# A nanobody against a Mesotoga PfkB family carbohydrate kinase

The target is a PfkB family carbohydrate kinase from Mesotoga, possibly a single domain of it: MLRYVSIITPNEMEMAELAGYNLGNEDATAKLHKMGCEDVLLRRGNKGVFFSGRSKSLVVLAFKVRVIDSTAAGDVFSGAFACSLDRKLDLHDSLRYACAAAALSVTRRGAQKSVPRNEEIESLLGE

The starting nanobody, numbered sequentially like the target, is: QVQLQESGGGLVQPGGSLRLSCAASGTDVSTYQMGWYRQAPGKERELVASIDKYRYKMYAESVEGRFTISRDNVKNTLYLQMNSLKPEDTAMYYCRDFDSNSWGQGTQVTVSS

In silico complex, binder last:
């Protein structure tokens, strides 16, 4: 994991397993950077995401929505994030886009989830 | 090089108010994300408030409704207005520039009768 990806995307439990328990987000991500991770994207569920790069960091809060089914939220986030980077959006816009996609996905039922359509995501971002 | 200088901390009684300032140089407070963190003794440093390049403001649940983050682009200064202060708000408060991962030295806020 550490040396095979340019961005690792742990959730809070995975972060504790990688960096150790009893560390705050900044200390834990700093430890991962020392271990060779270039960029760390900590997924915090309904608290949003924390990005830590070598020179920049960023916090993006989750969109407040009524949760019906959160099963696919992580996969939808990751797919939307990858799509937004492929579209050359900057990091801030990419994370907001991915958070919006994940928020839409949790308002829906179903085991077969894909990234919401771009028009739906843009509508939520425009609010 | 980025430098962040906090000021405005002090001793205040419960229910009181303080306004923290963070004067920035070497960075522009308006072009990326800026934030205020706090650290109480024996606790982890926590995000209190942030403001991004779109002027969206974010607050920790424990301070929402009582604290207001703002910035003055002419003075290149970030502010935290703290109202209805409680003993649990006692902490060292730090300014952070997310664009450079820079921190200020902190300003102490103590809420005590």
């Amino acid at each position: 994991m550490l040396r095979y990806v340019s961005i690792i995307t742990p959730n809070e439990m995975e972060m504790a397993e990688l960096a150790g328990y009893n560390l705050g987000n900044e200390d834990a991500t700093a430890k991962l950077h020392k271990m060779g991770c270039e960029d760390v994207l900590l997924r915090r569920g309904n608290k949003g995401v924390f990005f830590s790069g070598r020179s920049k960091s960023l916090v993006v809060l989750a969109f407040k929505v009524r949760v019906i089914d959160s099963t696919a939220a992580g996969d939808v986030f990751s797919g939307a994030f990858a799509c937004s980077l492929d579209r050359k959006l900057d990091l801030h816009d990419s994370l907001r886009y991915a958070c919006a996609a994940a928020a839409l996905s949790v308002t829906r039922r179903g085991a077969q989830k894909s990234v919401p359509r771009n028009e739906e995501i843009e509508s939520l971002l425009g609010e | 090089q980025v430098q962040l200088q906090e000021s405005g901390g002090g001793l205040v009684q419960p229910g009181g108010s303080l306004r923290l300032s963070c004067a920035a140089s070497g960075t522009d407070v308006s072009t990326y994300q800026m934030g205020w963190y706090r650290q109480a003794p024996g606790k982890e440093r926590e995000l209190v408030a942030s403001i991004d390049k779109y002027r969206y403001k974010m607050y920790a649940e424990s301070v929402e409704g009582r604290f207001t983050i703002s910035r003055d682009n002419v003075k290149n200064t970030l502010y935290l207005q703290m109202n209805s202060l409680k003993p649990e708000d006692t902490a060292m408060y730090y300014c952070r520039d997310f664009d450079s991962n820079s921190w200020g030295q902190g300003t102490q806020v103590t809420v005590s009768s």

All structures and binding outcomes here are computed by a model, and none is measured in an experiment.

## Side chains in CDR3 and CDR2

The first variant swaps R to Q at position 96 of the binder, and the predicted interaction is essentially unaffected. The arginine forms a salt bridge with target E26 and a hydrogen bond to target S57, whereas glutamine only grazes S57. These bonds apparently contribute little net benefit as arginine makes them. The starting design remains the baseline.

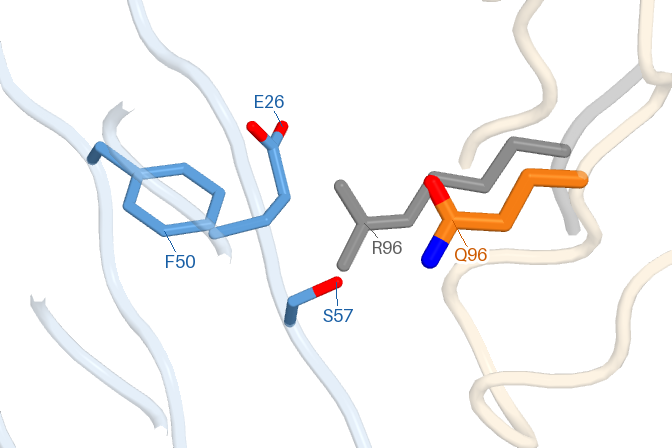
R to Q at position 96 near target E26, F50 and S57, with the old side chain in gray, the new one in orange and target residues in blue. Throughout, dashed lines are the polar contacts of just the one model drawn; the description keeps to bonds found in a majority of the models.

With Y to K at position 56, affinity is seemingly higher in the model. The tyrosine only brushes target R96, L125 and E127, and the lysine finds no lasting partner, so the contacts do not explain the gain. This variant becomes the baseline.

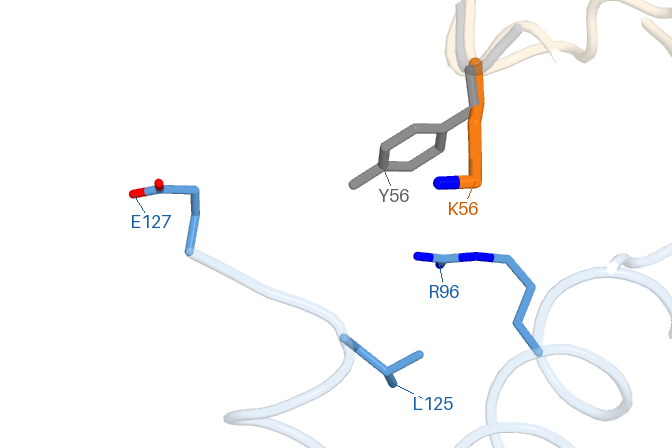
Y to K at position 56, with target R96, L125 and E127.

The next variant combines M to W at position 58, R to N at 96, F to H at 98 and N to S at 101. The model suggests that affinity ends up far lower. The binder shifts on the target: its W58 lies against F50, V59 and L61, its N96 against K56, and its H98 against L58 and H92, while its S101 hardly reaches K56. Position 98 loses its backbone hydrogen bond to target S57, and binder Y32 and Y37 lose their bonds to S57 and E26, respectively. No single swap can be blamed, and none is kept.

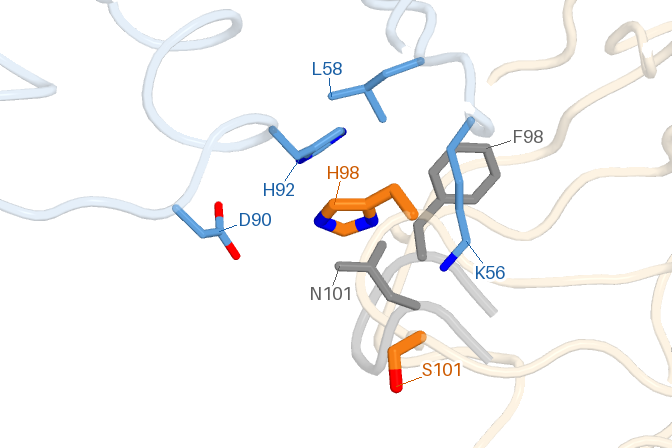
F to H at position 98 and N to S at 101, with the old binder laid onto the new pose beside target K56, L58, D90 and H92.

## Contacts made by CDR1 and CDR2

Swapping Y to H at position 32 yields a looser predicted binder. The tyrosine rests against target K56 and L58 and hydrogen-bonds to the backbone of S57, on an exposed β-strand. Histidine is also aromatic and polar, but it holds none of these contacts, probably because it is shorter. Y32 stays.

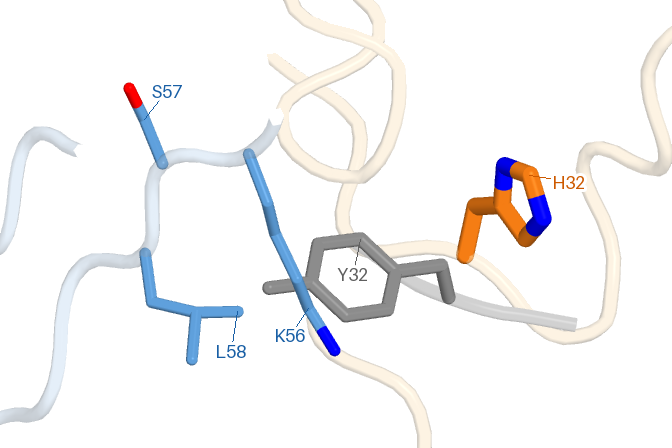
Y to H at position 32, with target K56, S57 and L58.

The computed consequence of Y to V at position 54 is weakened binding. The tyrosine lies across H92 and D93 on a target helix and hydrogen-bonds to D93. Valine, with neither the ring nor the hydroxyl, loses touch with both. New contacts from binder M58 and N101 evidently do not compensate, and the swap is dropped.

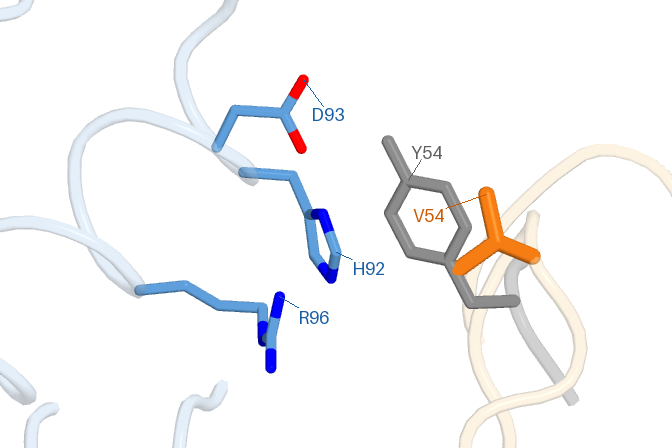
Y to V at position 54, with target H92, D93 and R96.

With Q to G at position 33, the predicted interaction suffers greatly, and the model no longer settles on a binding arrangement. The glutamine nestles against target L58 and V59 and hydrogen-bonds to the V59 backbone. A strand's edge offers unpaired backbone groups that suit an amide side chain. Glycine removes that partner and may also loosen the loop, so Q33 is retained.

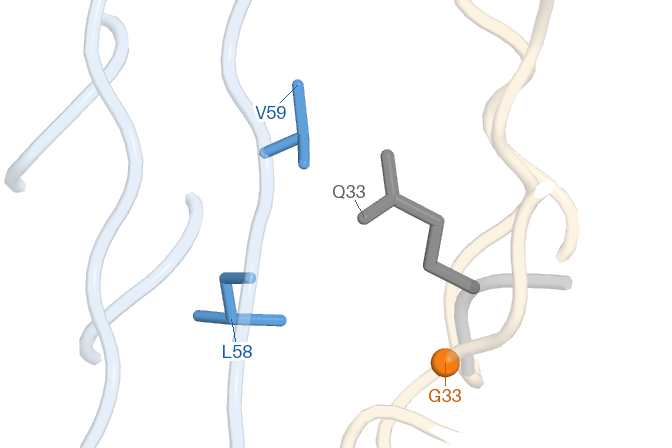
Q to G at position 33, with target L58 and V59.

## Around the target's strand and its flanking loops

After I to D's reverse swap, D to I at position 99, modelled affinity appears far lower. The aspartate forms a salt bridge with target K56, while isoleucine scarcely meets S55 and K56. The cause could be the lost charge or the arrival of a branched, oily side chain beside a polar loop, and this variant cannot separate the two. The baseline stands.

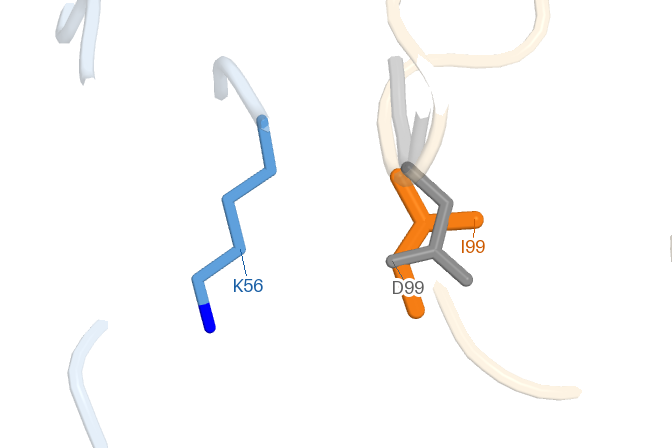
D to I at position 99, with target K56.

The model suggests that Y to N at position 32, Q to K at 33, M to L at 58 and N to D at 101 together leave affinity far lower. No reliable placement emerges. The original residues contact the target from K56 to L61, and both positions 32 and 33 have already proved sensitive. They are plausible culprits, though the combination cannot establish it. All four swaps are discarded.

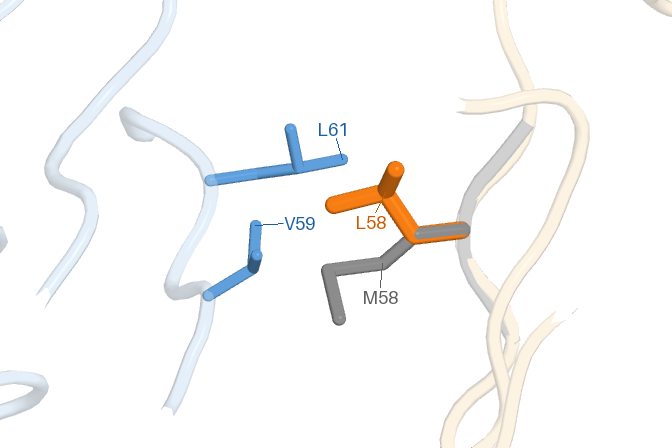
M to L at position 58, with the variant laid onto the earlier design's pose near target V59 and L61.

Swapping D to Q at position 52 yields a much looser predicted binder, again with no dependable pose. The aspartate sits against target H92. Glutamine is longer and uncharged, so it may crowd this spot or lose a favorable polar pairing. D52 stays.

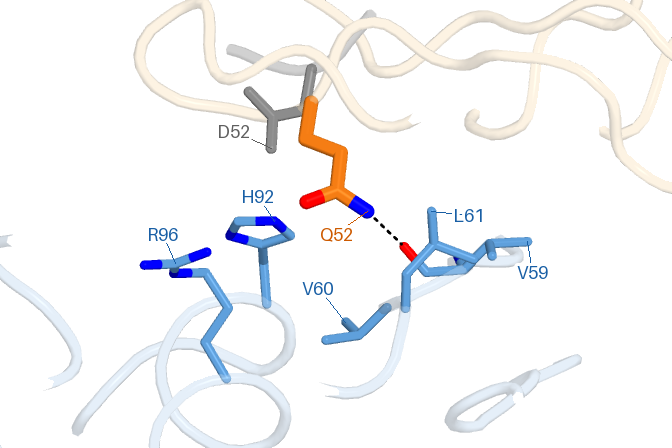
D to Q at position 52, with target V59, V60, L61, H92 and R96.

For D to G at position 99, the predicted result is preserved binding. The salt bridge to target K56 disappears, while binder M58 picks up target V59 and binder N101 bonds to the G53 backbone. Since glycine and isoleucine both lose the bridge, isoleucine's penalty more likely comes from its bulk, branching or oiliness. The baseline is unchanged.

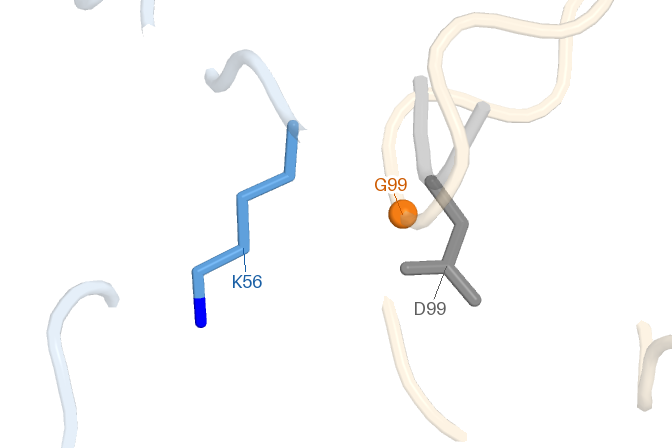
D to G at position 99, with target K56.

## CDR3 against target residues 55 to 59

With R to K at position 96, the predicted interaction benefits. Lysine makes the same salt bridge to target E26 and the same hydrogen bond to S57. Given that glutamine does about as well as arginine, charge alone cannot be the explanation. Perhaps the slimmer lysine makes these bonds with less crowding. This variant is the new baseline.

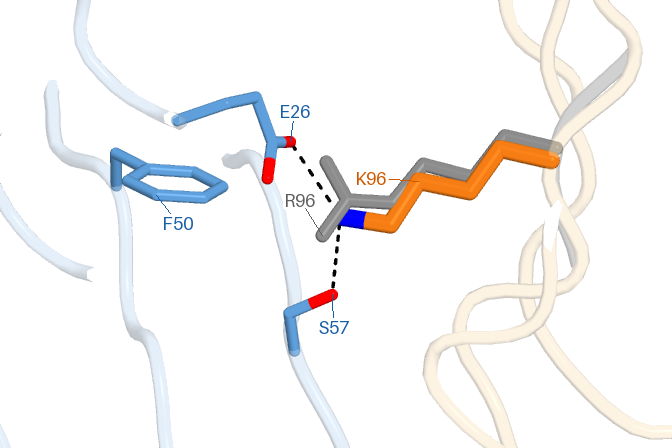
R to K at position 96, with target E26, F50 and S57.

With F to H at position 98, this time alone, computed affinity seems far lower. Histidine keeps the backbone hydrogen bond to target S57 and even adds another bond to that residue. However, it loses phenylalanine's contact with target V59, and binder Y37 comes away from target E26. A nonpolar ring appears to be worth more here than an extra hydrogen bond, and F98 stays.

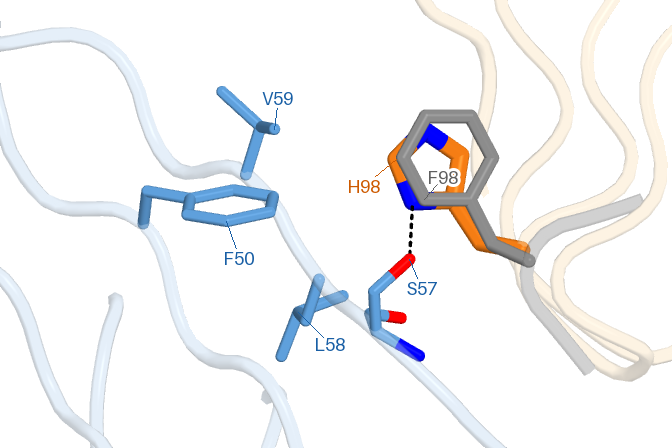
F to H at position 98, with target F50, S57, L58 and V59.

The model suggests that D in that place, F to D at position 98, also leaves affinity far lower, with no convincing pose. A small, charged side chain cannot cover target V59 as the ring does, and it is costly to remove from water. This supports the same reading, and the swap is rejected.

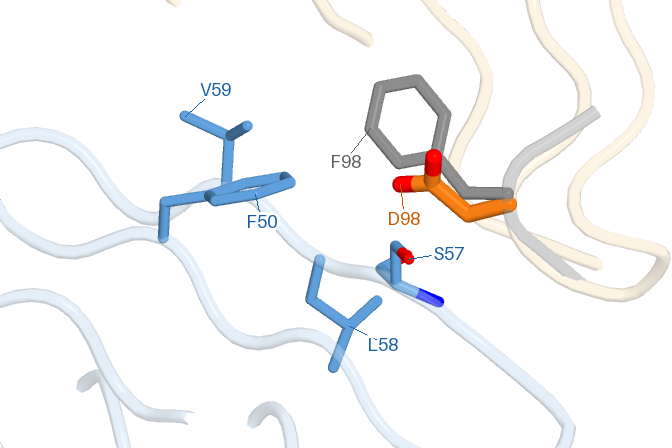
F to D at position 98, with target F50, S57, L58 and V59.

Applied together, Y to W at position 32, Y to F at 54, F to W at 98 and D to G at 99 yield a much looser predicted binder that the model cannot place with confidence. G99 is tolerated alone, so suspicion falls on the aromatic swaps. Two enlarge rings that lie against the target strand, and the third removes the hydroxyl available to target D93. Their effects cannot be separated, and none is carried forward.

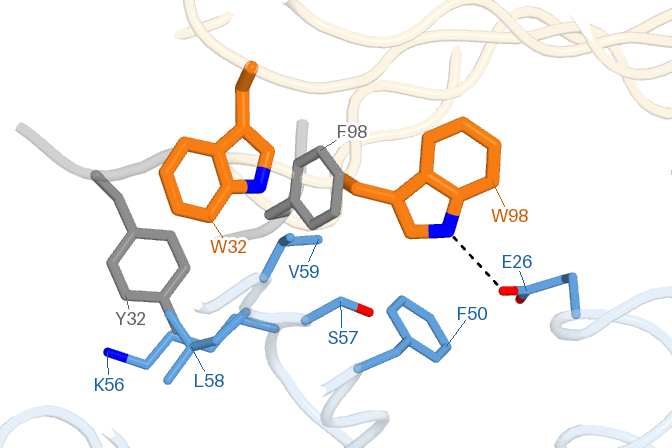
F to W at position 98 and Y to W at 32, with target E26, F50, K56, S57, L58 and V59.

The modelled consequence of N to L at position 101 is preserved binding. Asparagine hydrogen-bonds to target G53 and S57, while the similarly sized leucine simply rests on S55, K56 and S57. Binder D52 also gains a hydrogen bond to target H92. The changes seem to balance, and the baseline keeps N101.

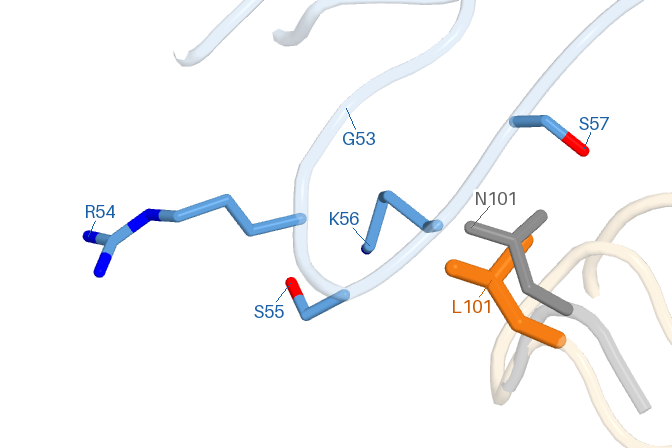
N to L at position 101, with target G53, R54, S55, K56 and S57.

With S to T at position 100, the predicted interaction is about the same. Both residues only skim target S55, so the extra methyl group probably has little to act on. The baseline stands.

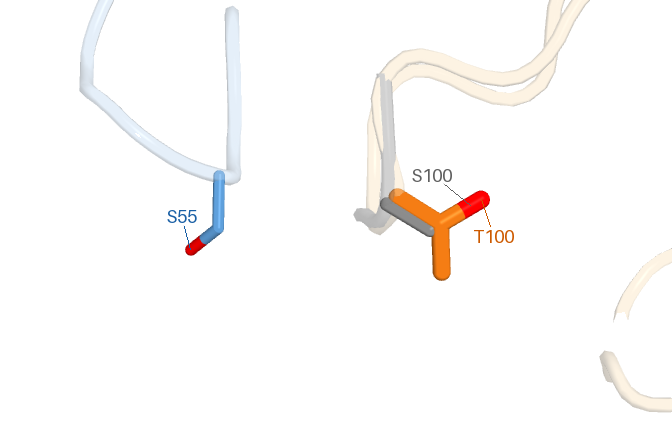
S to T at position 100, with target S55.

## The three loops along the strand and helix

The next variant carries K to P at position 57, M to Q at 58, D to N at 99 and N to L at 101. Its affinity is seemingly higher in the model. Methionine only leans on target L61, whereas binder Q58 hydrogen-bonds to the backbones of V59 and L61 and also touches V60. Binder N99 replaces the salt bridge to target K56 with a hydrogen bond, L101 covers target S55 to S57, and position 57 remains out of steady contact. Binder E64 also gains a salt bridge with target K64.

The new backbone bonds are an appealing explanation, especially as L101 alone is neutral, but no variant isolates Q58. All four swaps enter the baseline.

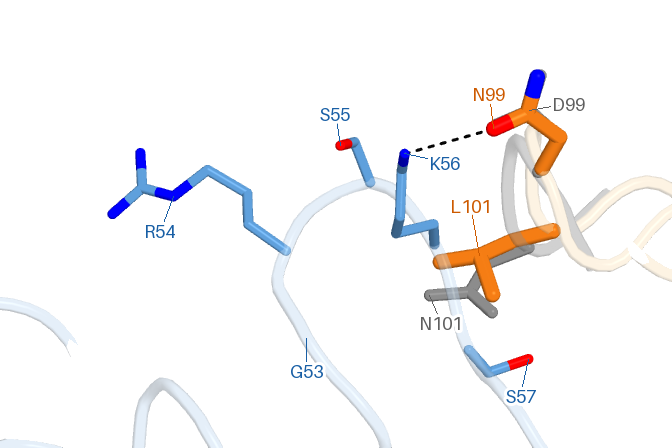
N to L at position 101 and D to N at 99, with target G53, R54, S55, K56 and S57.

The model suggests that K to Q at position 53 leaves affinity lower than before. The lysine forms a salt bridge with target D90 and lies against H92, while glutamine barely reaches either. Binder Y54 also loses its hold on target D93, so the lysine may help seat the loop against this acidic patch. K53 stays.

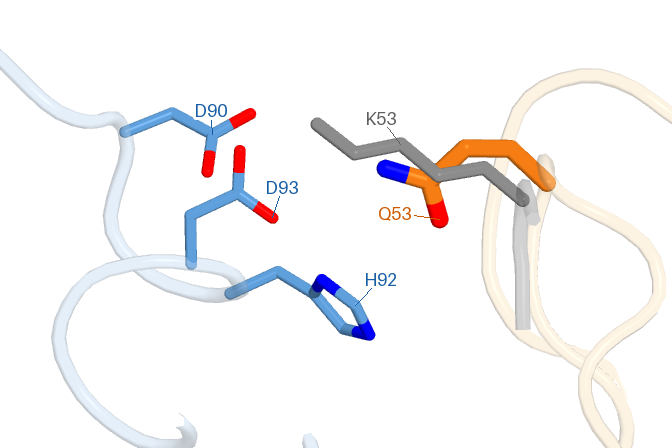
K to Q at position 53, with target D90, H92 and D93.

Swapping Y to V at position 32 yields a much looser predicted binder. Like histidine, valine holds none of tyrosine's contacts with target K56, S57 and L58. The loss spreads, as binder Q33 leaves target L58, and binder D52 and Q58 lose hydrogen bonds to H92 and V59. Tyrosine's reach probably helps align the wider interface, and it is kept.

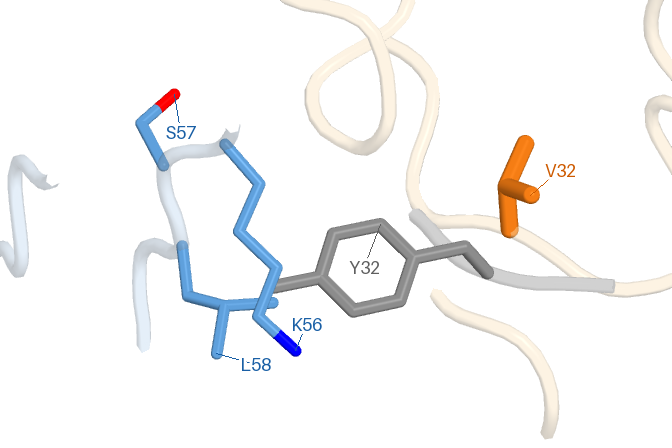
Y to V at position 32, with target K56, S57 and L58.

## What this target wants from a binder

The best design carries K56, P57, Q58, K96, N99 and L101, and is predicted to bind far better than the starting nanobody: QVQLQESGGGLVQPGGSLRLSCAASGTDVSTYQMGWYRQAPGKERELVASIDKYRKPQYAESVEGRFTISRDNVKNTLYLQMNSLKPEDTAMYYCKDFNSLSWGQGTQVTVSS

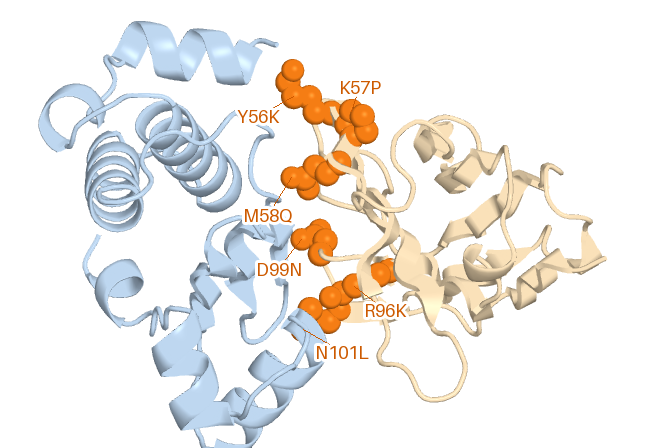
The whole final complex, with the target in pale blue, the binder in pale orange and side chains that differ from the start as orange spheres.

The predictions favor a binder that follows the target's strand from S57 toward L61, pairing with its backbone while covering its nonpolar side chains. On the binder, this calls for tyrosine at 32, glutamine at 33 and phenylalanine at 98. Glutamine at 58 extends the pairing, although its own contribution is untested. Against target D90, H92 and D93, the model prefers a short acid at binder position 52, a positive lysine at 53 and tyrosine at 54.

Lysine is favored at binder position 96, facing target E26 alongside framework Y37. It is also favored at binder 56, for reasons the contacts do not reveal, since it ends up near the like-charged target R96. Positions 99 to 101 allow more freedom, with small or polar residues at 99, serine or threonine at 100, and asparagine or leucine at 101.

The predictions argue against shortening the side chains at binder positions 32, 33 and 54, putting glutamine at 52 or 53, making 98 polar or charged, and placing isoleucine at 99.